The target is an FF domain-containing protein from Brassica, possibly just one domain of it.

Target sequence: MVVEACVKRTEALEVKNKIAERMLERQEAFSVENVLEILYALPEVREWSPLYEAAMETLIDNEGNRRAFVTMKTDEAKIRFLELRTKIKRDDD

Starting binder sequence: SPSPRMAEDRRLSRFLIDVLRRKVRRKRRALANGDADDDDADALTADELDAIEALIDEFERLVDEADTEEAMRALLSRIADLVDRLN

Here is the predicted structure of the unmutated complex.
Amino acid sequence: MVVEACVKRTEALEVKNKIAERMLERQEAFSVENVLEILYALPEVREWSPLYEAAMETLIDNEGNRRAFVTMKTDEAKIRFLELRTKIKRDDD
Amino acid sequence: SPSPRMAEDRRLSRFLIDVLRRKVRRKRRALANGDADDDDADALTADELDAIEALIDEFERLVDEADTEEAMRALLSRIADLVDRLN
Repeated sequence: MVVEACVKRTEALEVKNKIAERMLERQEAFSVENVLEILYALPEVREWSPLYEAAMETLIDNEGNRRAFVTMKTDEAKIRFLELRTKIKRDDD
Repeated sequence: SPSPRMAEDRRLSRFLIDVLRRKVRRKRRALANGDADDDDADALTADELDAIEALIDEFERLVDEADTEEAMRALLSRIADLVDRLN
């Protein structure tokens, strides 16, 4: 039903707005979207490798890990940080 | 054939949709067990979780149907934003 679909879309937008107000002070630099772009750009982390998947889980769920990851100065430091946090090596299959 | 970037963004979007569904299941379990702090102004109700699941279902459909890099990229950005907001 068109009316039911409109009501559900409106309710979802209202929930999204409520959550957005709660997050107003979050820095975009440490957002999930930005951090996953940085992860994707790391050339020595194979896309969808065990390290890649575990890194996504670790970074998604923990703002502190996102902040530390972004703050690391080099790609090597970022990858070593991910290996430490996940206990998975970049070459693991 | 779809570009490598579009295929990657579609796969990442599907991964994030699964993350969203797991977050919703966890929040529903907490409500069912009475573990949610009832004075938390940011706590989501069962009706709000239902609305979020409807949005996740819509995202899943749109990800399956997206046929341009621009559409796929926009979907990925919106899905990632919802992940952030549910943290």

All structures and binding outcomes here are predictions, untested by experiment.

Does the binder mutant p.Asp84Val retain, exceed or fall short of the predicted binding of the starting design, our baseline? It falls far short. Asp84, in helix 3, forms salt bridges with target Arg26 and Arg66 and hydrogen-bonds to the backbone of target Val32. Valine's side chain can do neither, which probably explains why the mutant cannot be placed reliably.

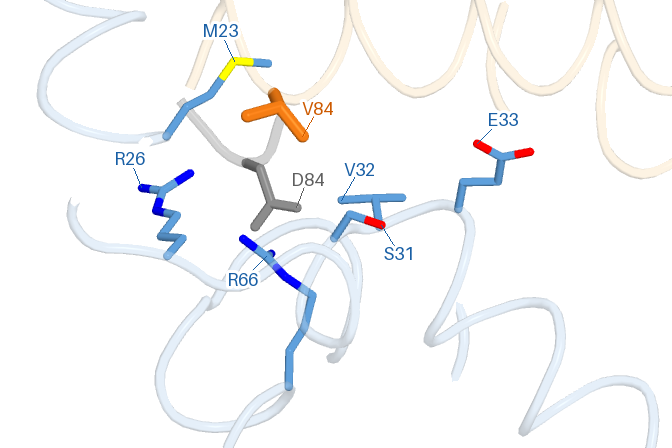
p.Asp84Val near target Arg26, Val32 and Arg66, with the old side chain gray, the new one orange and target residues blue. Only one of the repeated predictions is pictured each time, with dashes for its possible hydrogen bonds; some don't hold up in repeat predictions, and the text doesn't count them.

With p.Leu16Phe, p.Arg73Trp and p.Ala80Leu, does the binder still hold on as well? No, its predicted hold is far weaker, with no dependable pose. In the baseline, Leu16 rests on target Leu36, Arg73 pairs with target Glu37, and Ala80 lies against target Glu33. Crowding or the lost charge could be responsible.

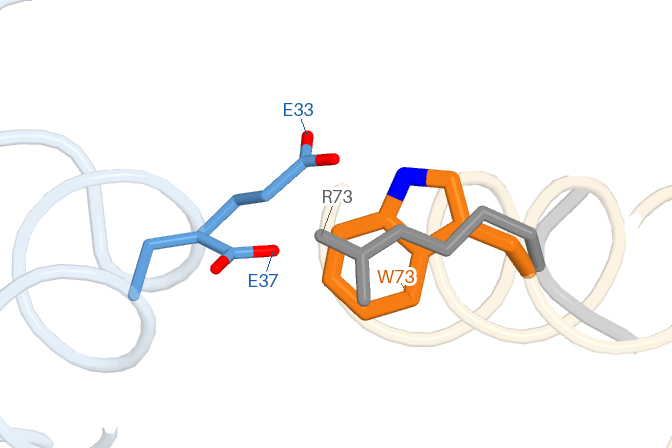
p.Arg73Trp laid onto the baseline pose, beside target Glu33 and Glu37.

Would one anticipate weaker binding from p.Asp42Tyr, p.Arg73Asn and p.Arg85Trp? Yes, far weaker binding is expected, and the placement is uncertain. The first two swaps remove the charges that pair with target Arg22 and Glu37, while the third puts a bulky ring where arginine lay against target Ile19, Ala20 and Met23.

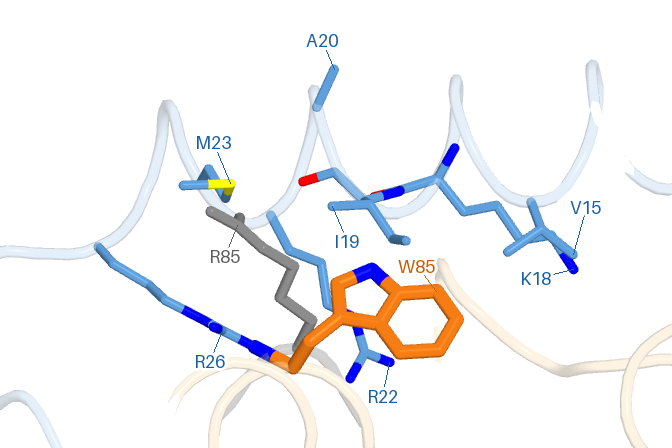
p.Arg85Trp with target Ile19, Ala20 and Met23.

Does p.Asp84Tyr match, beat or trail the baseline? It is predicted to trail by a wide margin, without a convincing pose. Tyrosine can hydrogen-bond but is large and neutral. Like the valine result, this suggests that the target's arginines favor a compact acid here.

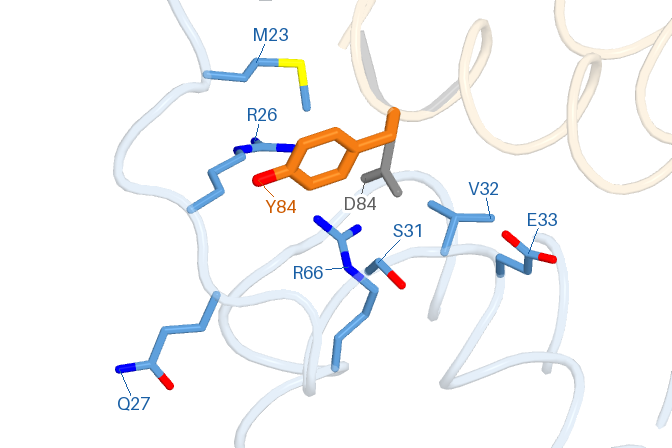
p.Asp84Tyr laid onto the baseline pose, near target Arg26, Val32 and Arg66.

Does the mutant with p.Val19Phe, p.Asp42His and p.Asn87Trp keep its grip? No, the modelled grip is much poorer. Phe19 reaches beyond target Ile60 to Glu57 and Asp61, but His42 loses the salt bridge to target Arg22, and Trp87 loses the hydrogen bond to the backbone of target Ile60. Extra packing need not mean a better interface.

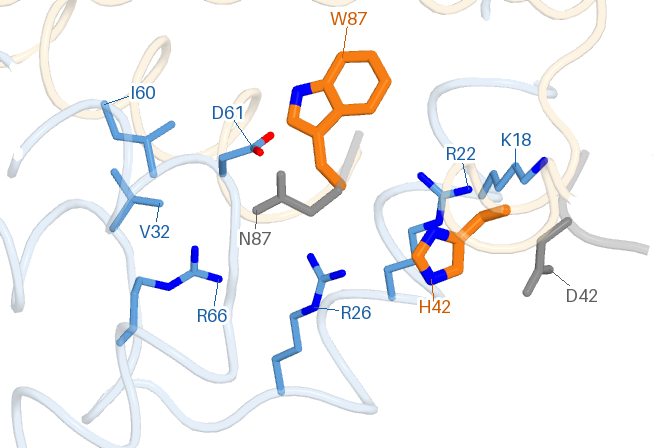
p.Asn87Trp and p.Asp42His with target Arg22, Arg26 and Ile60.

Should we expect p.Ala51Tyr, p.Ser77His and p.Arg85Trp to weaken binding? Yes, a large drop is predicted. His77 keeps the hydrogen bond to target Glu33, and the other new rings find packing partners. However, binder Ile52 leaves target Val15, and binder Asp47 and Asp81 approach target Glu11 and Glu33, where like charges may repel.

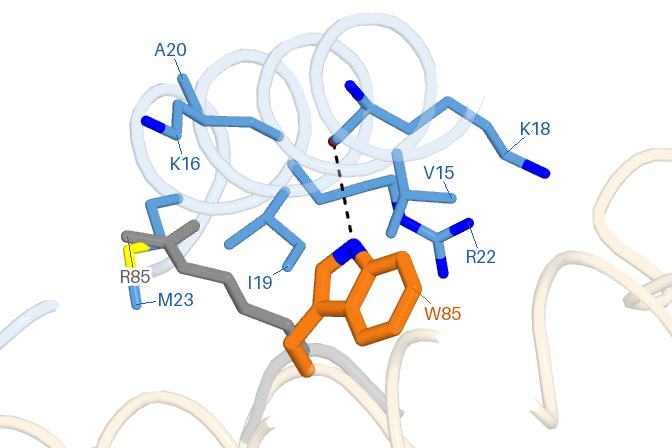
p.Arg85Trp with target Lys18, Ile19 and Arg22.

Do p.Glu8Gln, p.Arg11Leu and p.Phe15Pro preserve, raise or lower predicted binding? They lower it sharply, leaving no trustworthy pose. All three original residues sit in helix 1 and contact target Trp48. Proline removes an aromatic ring and tends to break helices, making it a plausible, though unisolated, cause.

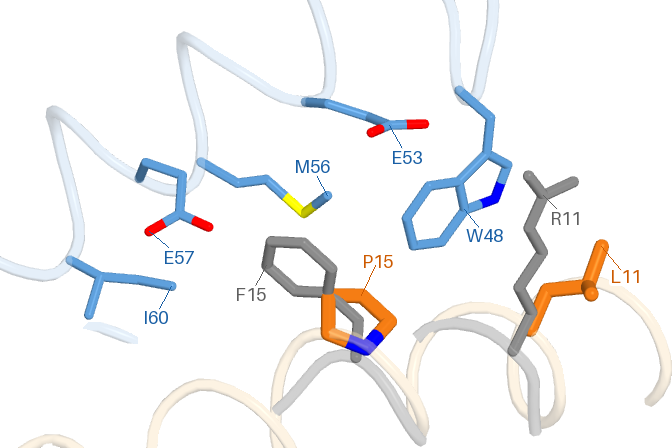
p.Phe15Pro and p.Arg11Leu laid onto the baseline pose, near target Trp48, Met56 and Glu57.

Does the binder hold on as well with p.Glu8Asn, p.Asp42Ala and p.Asp84Asn? No, its computed hold is far weaker. The pose shifts, Asn8 meets target Tyr40, and helix 2 loses packing. Ala42 gives up target Arg22, while Asn84 keeps the hydrogen bond to target Val32 but loses its salt bridges. This fits a need for charge at position 84 without proving it.

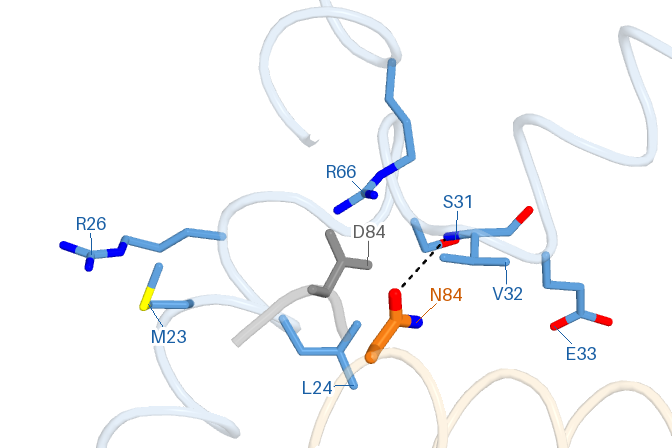
p.Asp84Asn with target Leu24, Arg26, Val32 and Arg66.

Would one anticipate poorer binding with p.Arg22His, p.Arg85Tyr and p.Leu86Tyr? Yes, the prediction is much poorer, with no clear placement. Binder Arg22 pairs with target Glu57, a role that mostly neutral histidine would fill badly. The tyrosines replace residues near target Ile19, which Leu86 only grazes, and their share of the loss is unknown.

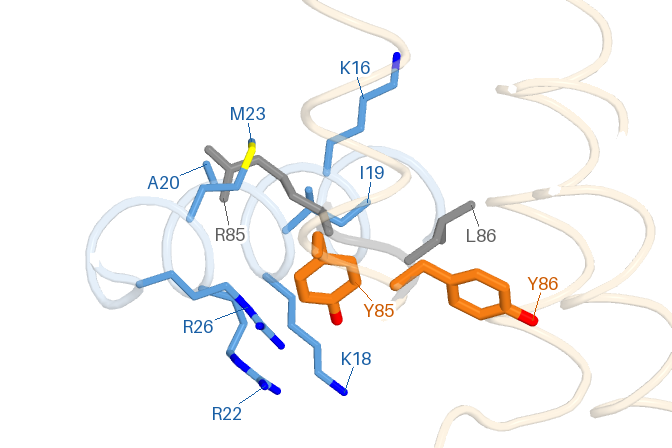
p.Arg85Tyr and p.Leu86Tyr with target Ile19, Ala20 and Met23.

Does p.Ala51Leu equal, exceed or fall short of the baseline? Its predicted binding falls far short. This helix 2 position stays against target Glu11 and trades target Ala12 for Val15, while binder Ile52 gains target Ile19. These contacts do not explain the loss.

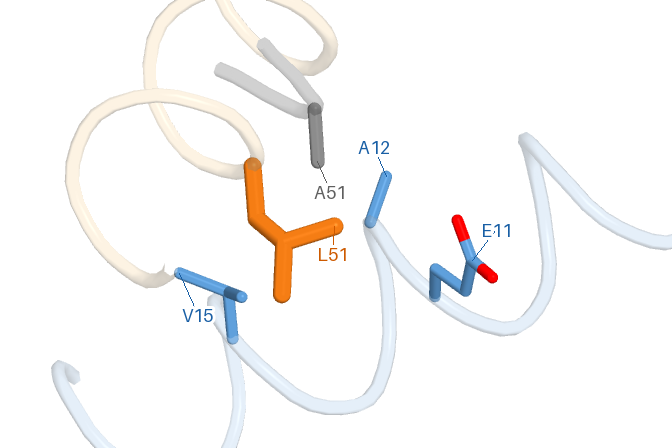
p.Ala51Leu with target Glu11, Ala12 and Val15.

Is the target held as firmly after p.Leu12Pro, p.Val19Arg and p.Asn87Ser? No, the predicted hold is much looser, and no reliable complex emerges. Proline may distort helix 1 beside target Trp48, arginine brings charge to the nonpolar target Ile60, and serine may be too short to reach that residue's backbone. Any of these could contribute.

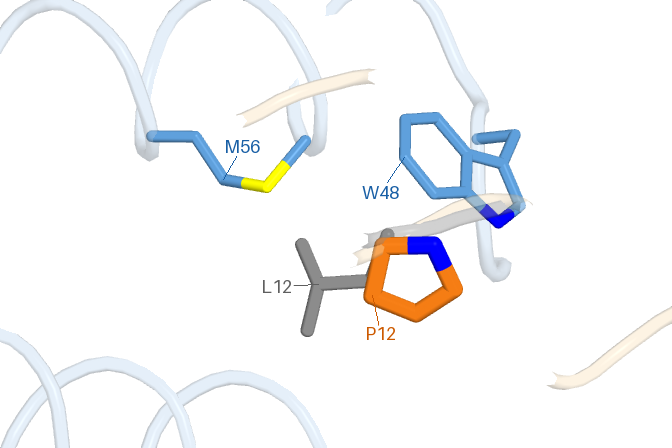
p.Leu12Pro laid onto the baseline pose, near target Trp48 and Met56.

Should p.Phe15Ile be expected to bind less well? Yes, far weaker binding is predicted, with the pose in doubt. Phe15 spans target Trp48, Met56 and Glu57. Isoleucine is also hydrophobic, so the ring's reach and flat face probably matter.

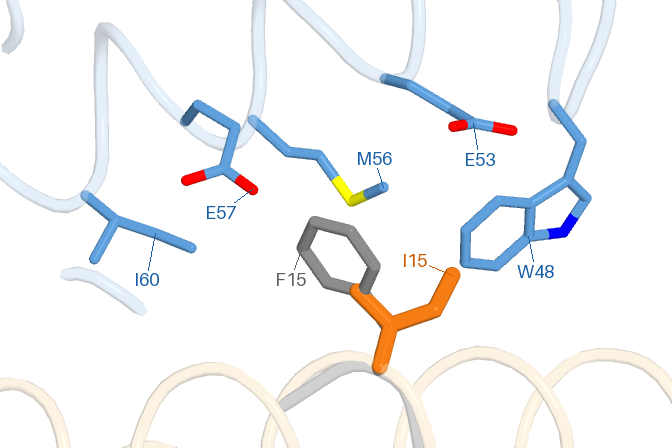
p.Phe15Ile laid onto the baseline pose, near target Trp48, Met56 and Glu57.

Does p.Leu16Val maintain, improve or reduce modelled binding? It reduces it greatly, and the binder finds no convincing position. Leu16 lies against target Leu36. Valine is shorter and less suited to a helix, so it may fail to fill that space.

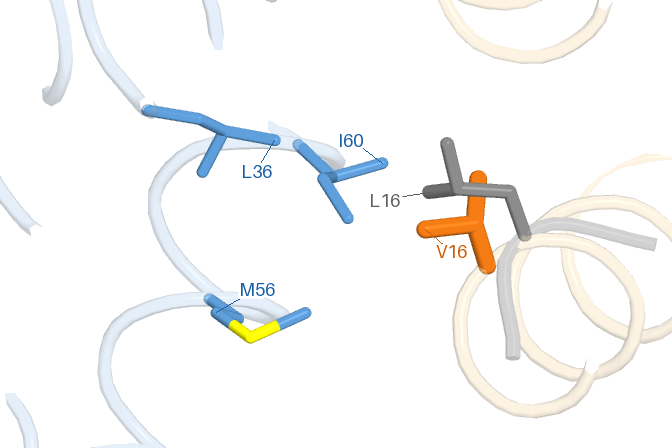
p.Leu16Val with target Leu36, Met56 and Ile60.

With p.Asp42Tyr alone, does the binder still hold on as well? Yes, about as well in the prediction, so the baseline stays. This loop residue exchanges its contacts with target Arg22 for packing against target Ile19. Its salt bridge seems replaceable, which points to the swaps at 73 and 85 in the earlier mutant containing Tyr42.

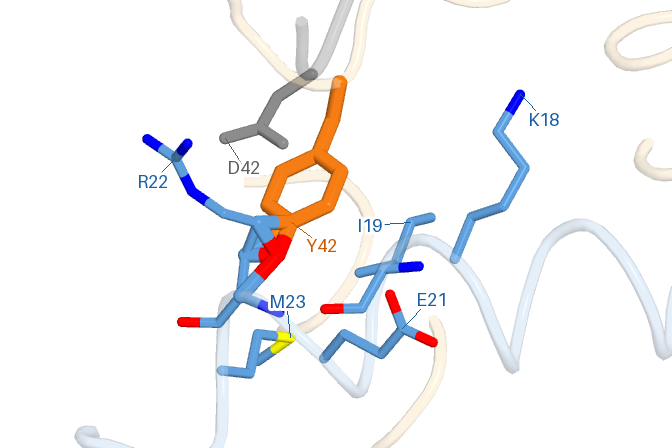
p.Asp42Tyr with target Ile19 and Arg22.

Would one anticipate weaker binding from p.Glu8Asn alone? No, better binding is predicted, and this mutant becomes the baseline. Glu8 sat near target Glu47, another acid. Neutral asparagine presumably relieves that repulsion, and it keeps the hydrogen bond to target Trp48 while adding contact with target Tyr40.

The pose shifts, bringing binder Leu12 against target Leu36. Binder Asp42 stops packing against target Arg22, and binder Glu48 leaves target Val15 and Lys18. The earlier mutant containing Asn8 therefore probably suffered from its other swaps.

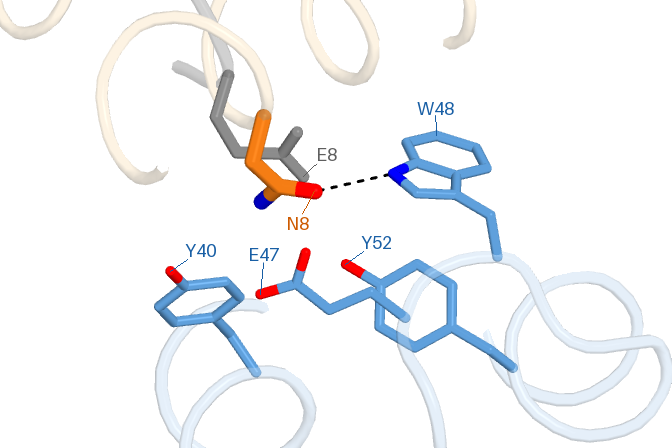
p.Glu8Asn with target Tyr40, Glu47 and Trp48.

Does p.Glu48Gln retain, exceed or fall short of the new baseline's predicted binding? It roughly retains it, and the baseline is unchanged. Neither residue has a lasting target contact in this pose, so the charge probably matters little.

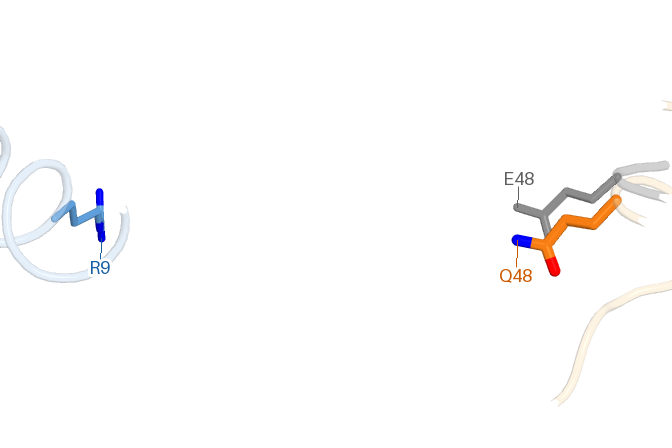
p.Glu48Gln with target Arg9.

Does the mutant with p.Leu12Thr, p.Arg29Glu and p.Glu48Gln hold on as well as before? Yes, it is predicted to hold on even better, and all three swaps join the baseline. Leu12 pressed against target Leu36 and Trp48, whereas the smaller, polar Thr12 only brushes these and target Tyr52 and Met56. Binder positions 29 and 48 have no stable contact before or after. The contacts do not explain the gain, and no single swap can take the credit.

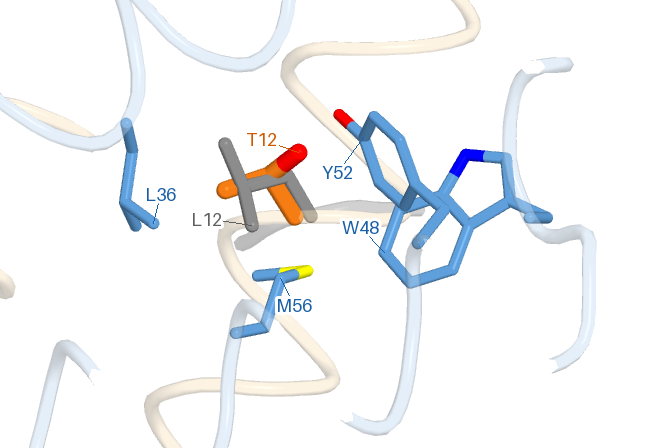
p.Leu12Thr with target Leu36, Trp48, Tyr52 and Met56.

Would one expect p.Thr12Val, p.Ile52Val and p.Arg73Lys to weaken binding? Yes, the predicted loss is large. Val12 packs against target Tyr40, Trp48 and Met56, but binder Arg5 and Asn8 lose their packing with that tyrosine. Position 52 has no steady contact either way. Lys73, though still positive, loses arginine's salt bridges to target Glu33 and Glu37, perhaps because it lacks the broad guanidinium group. Either set of lost contacts could matter.

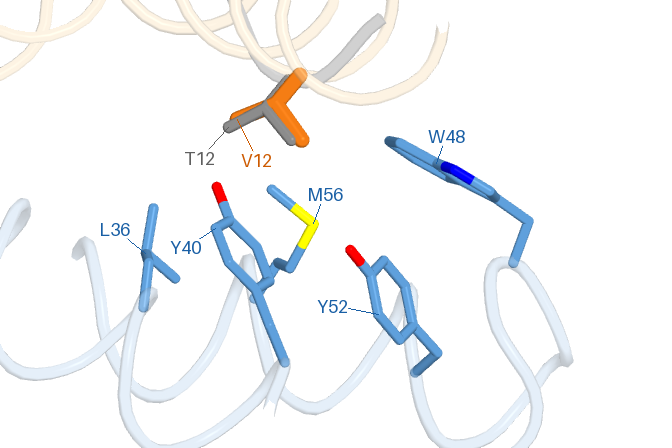
p.Thr12Val with target Tyr40, Trp48 and Met56.

The best design carries p.Glu8Asn, p.Leu12Thr, p.Arg29Glu and p.Glu48Gln. It is predicted to bind far better than the start, with a confidently modelled interface.

Final binder sequence: SPSPRMANDRRTSRFLIDVLRRKVRRKREALANGDADDDDADALTADQLDAIEALIDEFERLVDEADTEEAMRALLSRIADLVDRLN

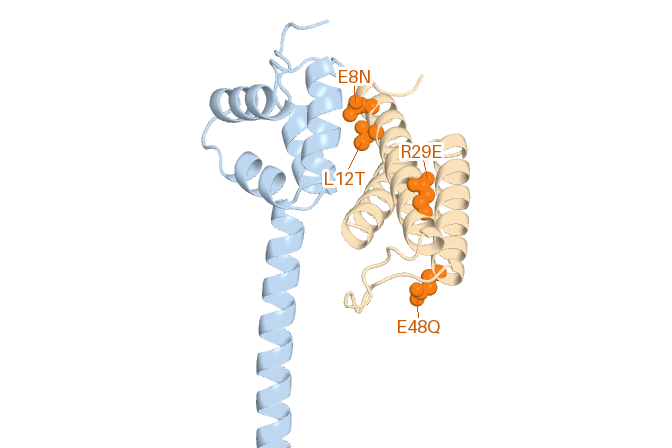
The final complex, with the target pale blue, the binder pale orange and side chains that differ from the start as orange spheres.

The predictions favor a binder that grips this target through helices 1 and 3. In helix 1, they favor aromatic Phe15 and full-length Leu16, which together with Val19 cover target Leu36, Trp48, Met56 and Ile60. Position 8 does better with neutral, hydrogen-bonding asparagine than with glutamate. Threonine suits position 12, though it is tested only alongside other swaps.

Around this patch, binder Arg5, Arg11, Arg22 and Lys23 pair with target Glu37, Glu53, Glu57 and Asp61, respectively. In helix 3, the favored residues are a compact acid at 84, facing target Arg66 and the Val32 backbone, and, less certainly, arginine at 73. Binder Ser77 and Asn87 add hydrogen bonds to target Glu33 and the Ile60 backbone.

The predictions argue against shrinking binder residues 15 or 16, neutralizing Asp84 and, at least in the starting pose, enlarging Ala51. Prolines in helix 1 and acids placed beside the target's own acids also look best avoided.